Designing a minibinder for ribonuclease P protein

The target is the ribonuclease P protein component from the Patescibacteria group.

Target sequence: MFAQKNRLTKDKEFENVFKNGRSSYDKIIGLKITKNGLDYSRFGVLVSNKISKKAVARNKIKRRVRAVIEKIGLDLKPGYDCVAITLAPILERTYQDMEKSLVKHFKKLKTLKQ

Starting binder sequence: QHDKDAAELMEEILDAMGSGAKEILKIFKKARKKHPHSYKAMVKETRKKLKGKPGKQKLFNDAVSGVKQMM

The two are predicted to dock like this:
Amino acid sequence: MFAQKNRLTKDKEFENVFKNGRSSYDKIIGLKITKNGLDYSRFGVLVSNKISKKAVARNKIKRRVRAVIEKIGLDLKPGYDCVAITLAPILERTYQDMEKSLVKHFKKLKTLKQ
Amino acid sequence: QHDKDAAELMEEILDAMGSGAKEILKIFKKARKKHPHSYKAMVKETRKKLKGKPGKQKLFNDAVSGVKQMM
Repeated sequence: MFAQKNRLTKDKEFENVFKNGRSSYDKIIGLKITKNGLDYSRFGVLVSNKISKKAVARNKIKRRVRAVIEKIGLDLKPGYDCVAITLAPILERTYQDMEKSLVKHFKKLKTLKQ
Repeated sequence: QHDKDAAELMEEILDAMGSGAKEILKIFKKARKKHPHSYKAMVKETRKKLKGKPGKQKLFNDAVSGVKQMM
């Protein structure tokens, strides 16, 4: 789990990423990223109500996606606010599928250190 | 079937964005009711309704690009 400082929690933080961010989408995840002016990156995960109206199910998906981002995060540049938008097909995807998707997105958006 | 699939993807993307896209989703759903068989017409109508709201236009255009990438 990310430290509290590495989490986007406020509506205005999400709105800034939506308004100013660059994006990459595939069938399971959309990723939006913008610079934040800080010396560390922050991450948020949004889950469509279409996936499940039950909060427990949505939180399970959020936890799985956050775990993938935390693993990738060792290789991420600092100074970005990032929002992962999860889409319905993610329900039956493995950890490896999600990791492959997110790595591809972070790479396309040029946020990996390498 | 292509238009239906694209419209469903658009609604899913906008819904996942939450409060930031709530107005856009409402407008898109109205456009879909008005143009139930043409995704292109839904997009055109939605863009027209977002004139004067450049932040929301940008967000909607990003979602349009997302649908294209997923299709």

Every structure and binding effect described here is computed, and none has been measured.

1. What happens when the starting binder takes two swaps, Met17 to Leu in helix 1 and Leu59 to Ile in helix 4? Predicted affinity increases, and this candidate becomes the working design. Leu17 rests against the target's Phe18 and Ile85, as methionine does. Ile59 keeps the contact with target Phe18 and also reaches Lys19. That wider contact may help, but the swaps come together, so neither can take the credit.

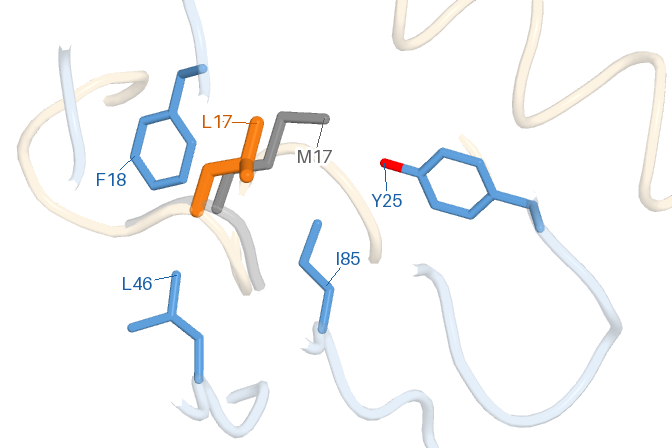
Met17 to Leu, with the old side chain in gray, the new one in orange, and target Phe18, Tyr25, Leu46 and Ile85 in blue. Only one of the repeated predictions is pictured each time, with dashes for its possible hydrogen bonds; the discussion ignores those that don't recur across predictions.

2. How does the binder respond to Leu17 to Lys? The swap is computed to be unfavorable, so leucine stays. Leu17 lies against the target's hydrophobic Phe18 and Ile85, whereas the lysine candidate cannot be placed reliably on the target. A likely reason is the cost of taking a charged group out of water and setting it beside nonpolar side chains.

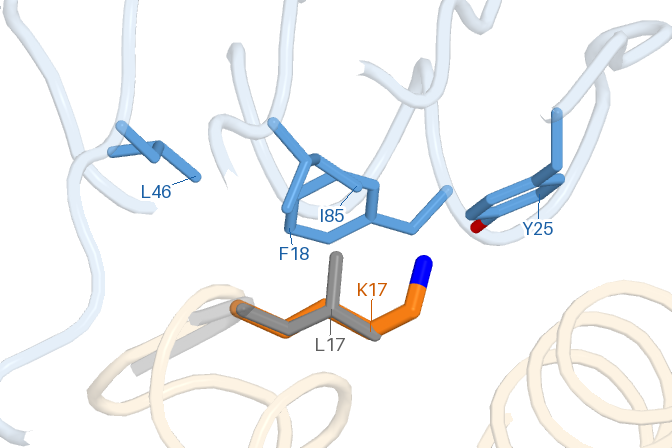
Leu17 to Lys beside target Phe18, Tyr25, Leu46 and Ile85.

3. What does Gln69 to His do in the binder's helix 4? It lowers predicted affinity, and glutamine is kept. Gln69 hydrogen-bonds to the backbone of target Tyr25, while histidine only grazes Tyr25 and Lys108. Elsewhere, binder Lys58 gains a hydrogen bond to the backbone of target Gly21, and binder Asp62 loses its bond to target Ser23. The rigid ring may be unable to reach where glutamine's flexible amide does.

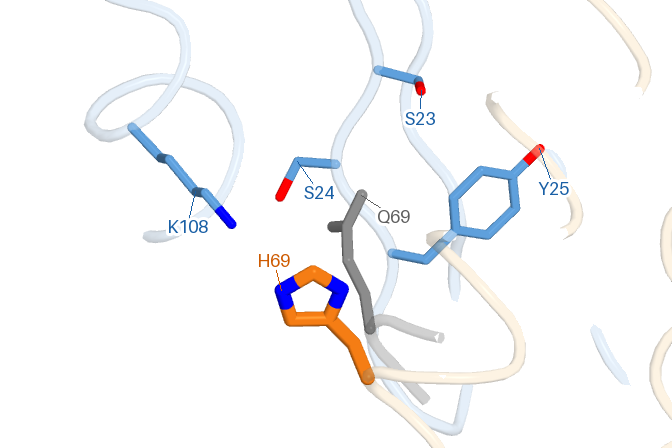
Gln69 to His near target Ser23, Ser24, Tyr25 and Lys108.

4. What follows from Asp62 to Leu, also in helix 4? Predicted affinity decreases sharply, leaving the working design unchanged. Asp62 forms a hydrogen bond with target Ser23 and a salt bridge with target Lys32. Leucine has a similar branched shape but can make neither interaction, which may explain why no dependable bound arrangement emerges for this candidate.

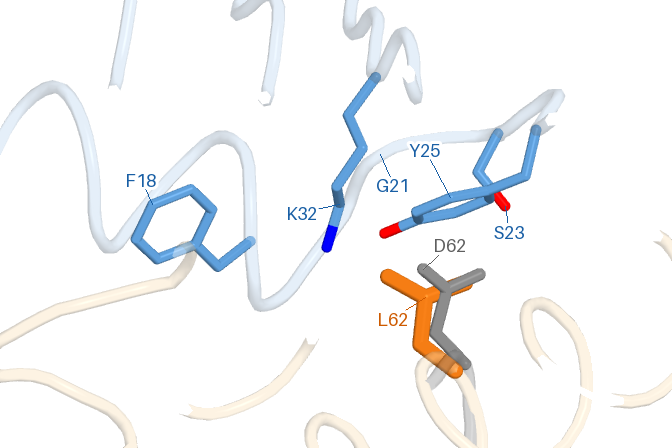
Asp62 to Leu among target Phe18, Gly21, Ser23, Tyr25 and Lys32.

5. How does Gly20 to Ala in the binder's helix 2 fare? It is computed to be favorable and is carried forward. Glycine has no consistent contact with the target, but alanine's methyl group meets target Phe18. Binder Leu17 also gains contact with target Lys32, while binder Met70 loses contact with target Asp26. The benefit plausibly comes from covering more of the aromatic ring, and alanine's preference for helices may contribute.

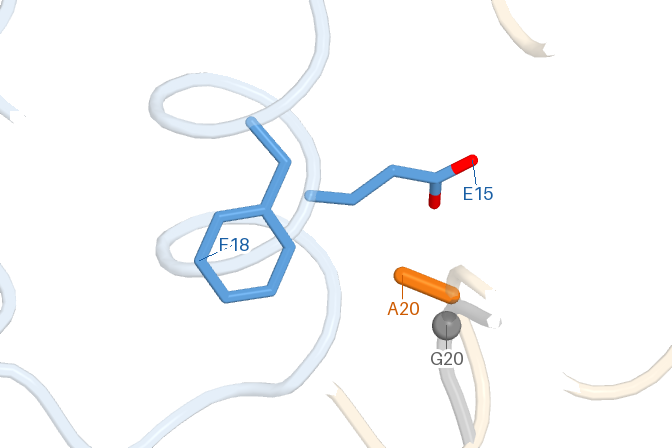
Gly20 to Ala next to target Glu15 and Phe18.

6. What is the effect of Gly55 to Glu in the binder's helix 4? Predicted affinity decreases, so glycine remains. Gly55 only brushes target Lys19, whereas glutamate lies along that side chain and forms a salt bridge with it. These contacts do not explain the result, although an ion pair need not repay the water and freedom of motion its partners give up.

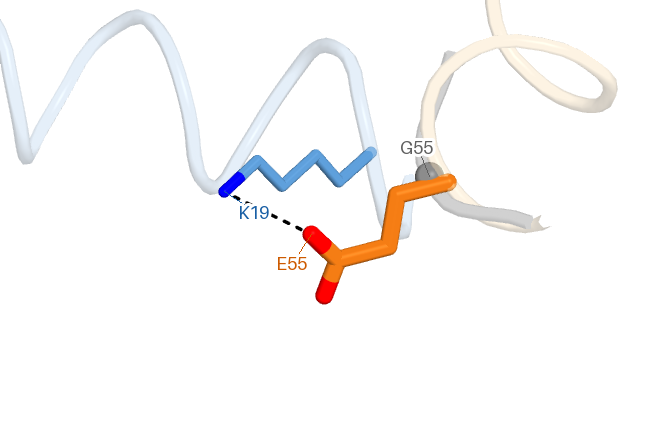
Gly55 to Glu alongside target Lys19.

7. Does Asp62 to Glu make a difference to the binder? It is computed to be strongly unfavorable and is dropped. Glutamate keeps aspartate's hydrogen bond to target Ser23 and salt bridge with target Lys32. However, binder Leu17 loses contact with that lysine, and binder Gln69 no longer rests against target Tyr25. Making room for the longer side chain may disturb the surrounding fit, even though the charge is the same.

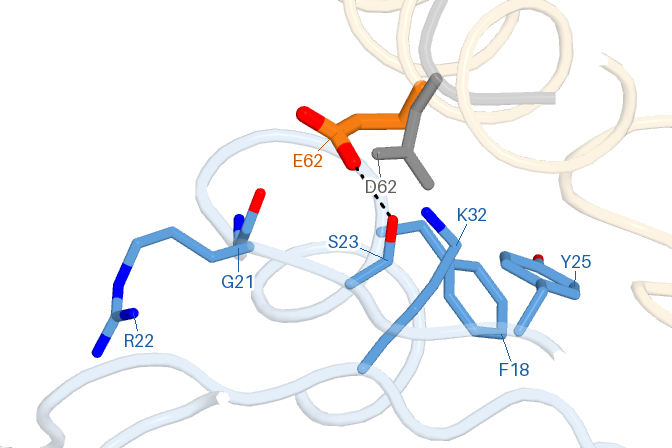
Asp62 to Glu with nearby target residues, including Ser23, Tyr25 and Lys32.

8. What if the binder combines Asp15 to Ala in helix 1 with Met70 to Gly in helix 4? Predicted affinity goes down, and neither swap is kept. Asp15 hydrogen-bonds to target Ser48 and the backbone of Asn49, while alanine makes no lasting contact. Met70 lies against target Tyr25, Lys27 and Leu87, while glycine merely skims Asp26 and Lys27. The lost polar bonds, the lost packing or both could be responsible.

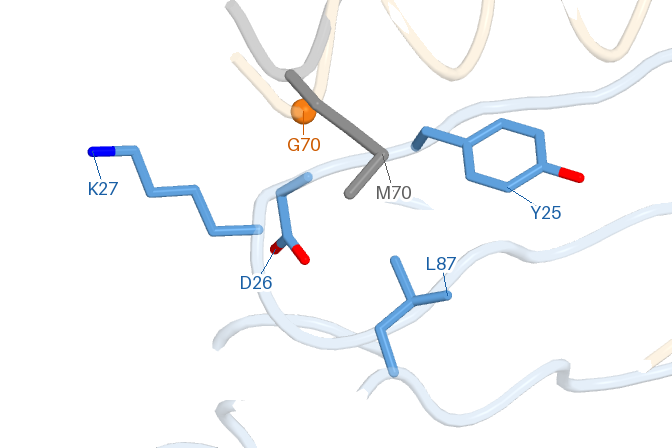
Met70 to Gly beside target Tyr25, Asp26, Lys27 and Leu87.

9. What comes of swapping binder Met70 to Trp? The result is a large decrease in predicted affinity, so methionine stays. Tryptophan keeps the contact with target Lys27 but gives up Tyr25 and Leu87. Packing is also lost between binder Leu17 and target Lys32, and between binder Gln69 and target Tyr25. A flexible chain seems to follow this surface better than a broad, rigid ring system.

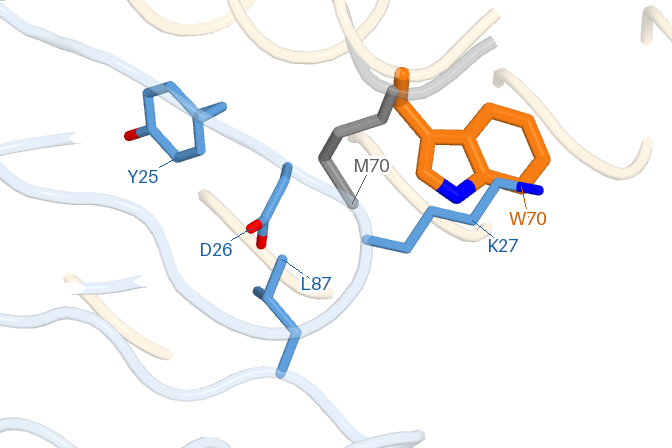
Met70 to Trp near target Tyr25, Asp26, Lys27 and Leu87.

10. How does Ile59 to Phe in helix 4 compare with the working design? This candidate is computed to be highly unfavorable and is set aside. Isoleucine touches target Phe18 and Lys19, but phenylalanine retains only Phe18, and binder Leu17 loses contact with target Lys32. Both side chains are hydrophobic, so the difference probably lies in size and shape.

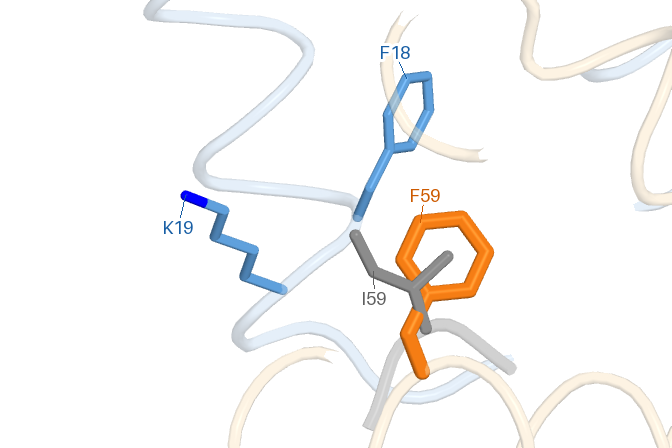
Ile59 to Phe next to target Phe18 and Lys19.

11. What happens with Ile13 to Asp in the binder's helix 1? Predicted affinity increases, and Asp13 joins the working design. Isoleucine simply rests against target Tyr25. Aspartate keeps that contact and adds a hydrogen bond, which suits a residue with a polar hydroxyl on its ring. This bond may outweigh the losses elsewhere: binder Leu17 leaves target Lys32, and binder Asp62 loses its bonds to target Ser23 and Lys32.

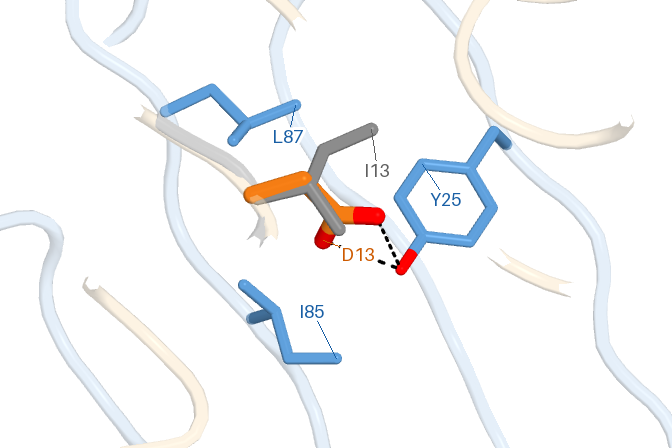
Ile13 to Asp beside target Tyr25, Ile85 and Leu87.

12. What does Lys58 to Ile do in the binder's helix 4? Predicted affinity falls steeply, and lysine is retained. Lys58 lies against target Lys19 and hydrogen-bonds to the backbone of target Gly21. With isoleucine, the binder's placement becomes uncertain. The position appears to call for lysine's reach and hydrogen-bonding tip, which isoleucine lacks.

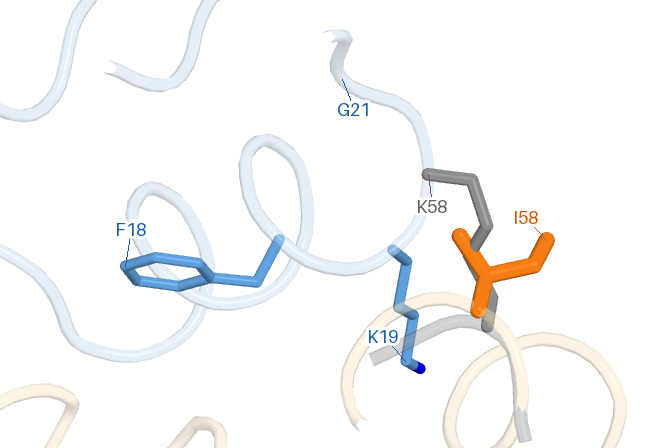
Lys58 to Ile near target Phe18, Lys19 and Gly21.

13. How does a candidate with binder Asp62 to Pro fare? The swap is computed to be very unfavorable and is not kept. In the working design, Asp62 now only skirts target Phe18, Gly21, Ser23 and Lys32, and the proline candidate yields no reliable model of the complex. Such light contacts explain little. Proline lacks a backbone amide hydrogen and may distort helix 4, which carries much of the interface.

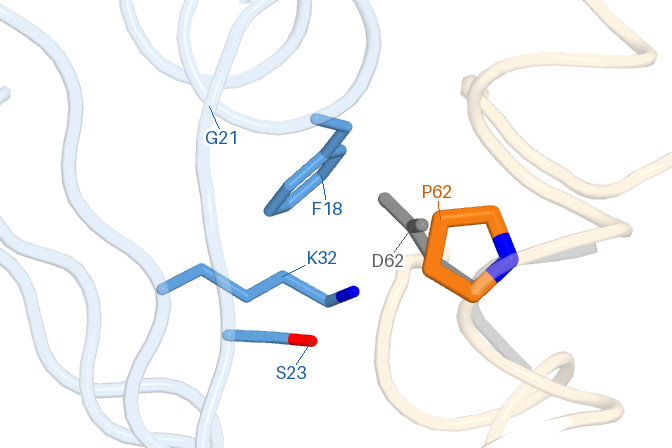
Asp62 to Pro, laid onto the earlier design's pose, with target Phe18, Gly21, Ser23 and Lys32.

14. What is the result of binder Gln69 to Glu? Predicted affinity decreases greatly, so glutamine stays. Glutamate still sits against target Tyr25 and hydrogen-bonds to its backbone, and it adds a salt bridge with target Lys108. The contacts alone do not account for the outcome. One possibility is that partly burying a charge costs more than the salt bridge returns.

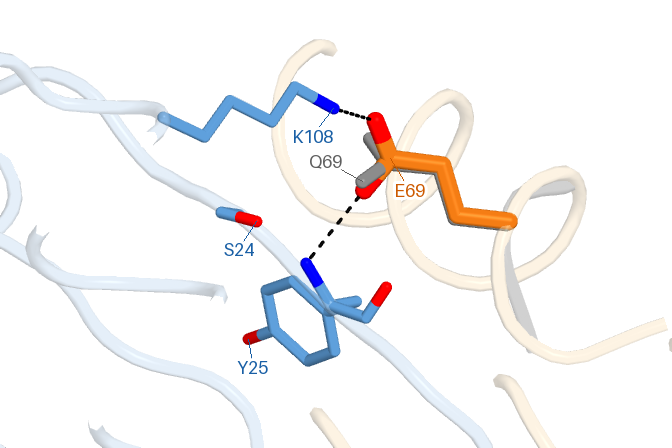
Gln69 to Glu alongside target Ser24, Tyr25 and Lys108.

15. What about swapping binder Asp62 to Ala? A large drop in predicted affinity follows, and aspartate remains. Its light contacts with target Phe18, Gly21, Ser23 and Lys32 shrink to a faint touch on Lys32, and binder Lys58 loses its hydrogen bond to the backbone of target Gly21. Alanine suits helices, so helix disruption is unlikely to explain every result here. Together, the swaps suggest that a short acidic side chain matters even when its direct bonds are not evident.

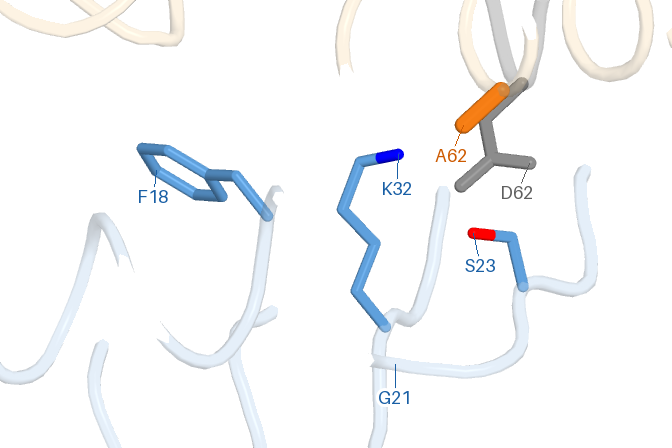
Asp62 to Ala among target Phe18, Gly21, Ser23 and Lys32.

16. What happens when the binder pairs Leu17 to Met in helix 1 with Gly66 to Ala in helix 4? The pair is computed to be favorable, and both swaps enter the working design. Methionine keeps leucine's contact with target Phe18 but not Ile85. Ala66 settles against target Tyr25, which glycine hardly reaches. Binder Ala20 also gains contact with target Glu15, while binder Ala16 loses target Ser48. The new methyl group may fill a gap beside the tyrosine, but its effect cannot be separated from that of Met17.

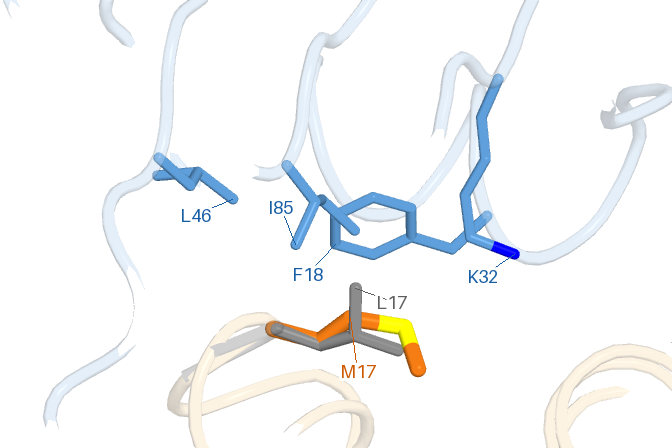
Leu17 to Met near target Phe18, Lys32, Leu46 and Ile85.

17. How do Asp15 to Lys and Met17 to Lys act together in the binder's helix 1? They decrease predicted affinity sharply, and neither is adopted. In the working design, Asp15 hydrogen-bonds to target Asn49 and Met17 leans against target Phe18. The candidate has no trustworthy bound position from which to read new contacts. A charge at position 17 may again be poorly tolerated, and Lys15 may be repelled by target Lys50, but their shares are unknown.

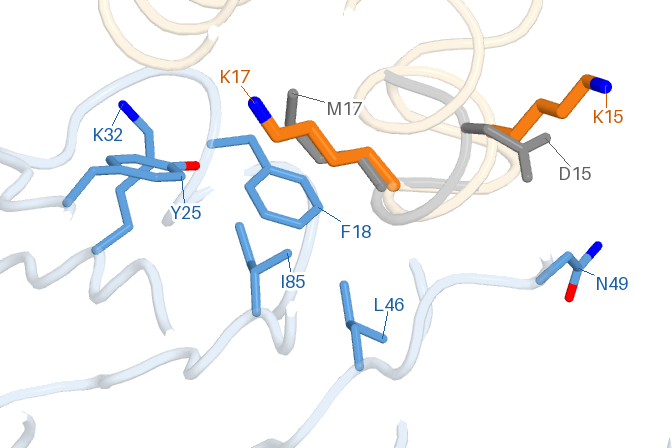
Asp15 to Lys and Met17 to Lys with target residues including Phe18, Lys32, Asn49 and Ile85.

18. What if the binder takes Glu8 to Leu in helix 1 and Lys58 to Ala in helix 4? The combination is computed to be unfavorable, so the working design stands. Either side chain at position 8 only grazes target Lys50. Ala58 loses the hydrogen bond to the backbone of target Gly21 and most of the contact with Lys19. Meanwhile, binder Met17 gains contact with target Lys32, and binder Asp62 regains its bonds to target Ser23 and Lys32. Position 58 is the likelier cause given candidate 12, though neither swap is tested alone.

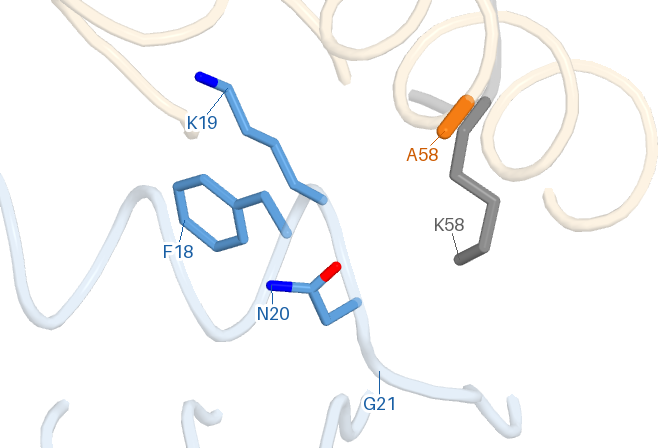
Lys58 to Ala beside target Phe18, Lys19, Asn20 and Gly21.

The best design overall is candidate 16, which has a confidently modelled interface and much higher predicted affinity than the start. It carries Ile13 to Asp, Gly20 to Ala, Leu59 to Ile and Gly66 to Ala, with position 17 back at methionine.

Final binder sequence: QHDKDAAELMEEDLDAMGSAAKEILKIFKKARKKHPHSYKAMVKETRKKLKGKPGKQKIFNDAVSAVKQMM

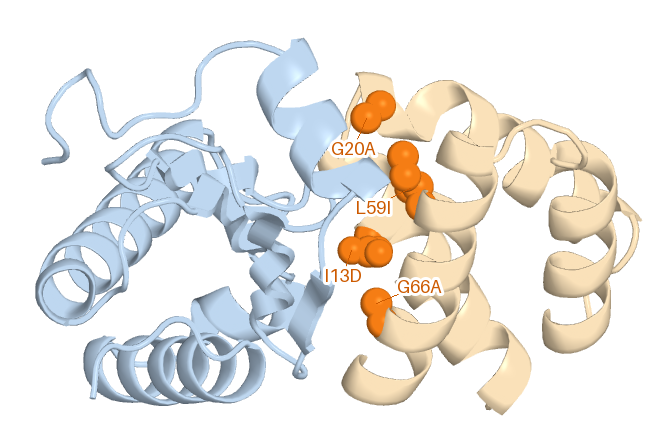
The whole final complex, with the target in pale blue, the binder in pale orange and the side chains that differ from the start as orange spheres.

The predictions favor a binder that fits closely around the target's Phe18 and Tyr25. Phe18 is best met by nonpolar side chains: methionine or leucine at binder position 17, alanine at 20 and isoleucine at 59. Tyr25 takes a mixed set of binder partners, with hydrogen bonds from Asp13 and the neutral amide of Gln69, and packing from small Ala66 and flexible Met70. The gains associated with Ile59 and Ala66 come only from paired swaps.

Around these aromatic residues, the models prefer binder Lys58 reaching the backbone of target Gly21, and the short, acidic binder Asp62 near target Ser23 and Lys32. Binder Asp15 bonds to target Asn49. Binder Glu12, which is never varied, engages target Ser48, Lys50, Leu87 and the backbone of Ala88.

In the binder, the predictions argue against lysine at 17, large aromatic rings at 59 or 70, shorter nonpolar side chains at 58, histidine at 69 and every tested replacement for Asp62. They also disfavor glutamate at 55 or 69, even though each forms a salt bridge with a target lysine.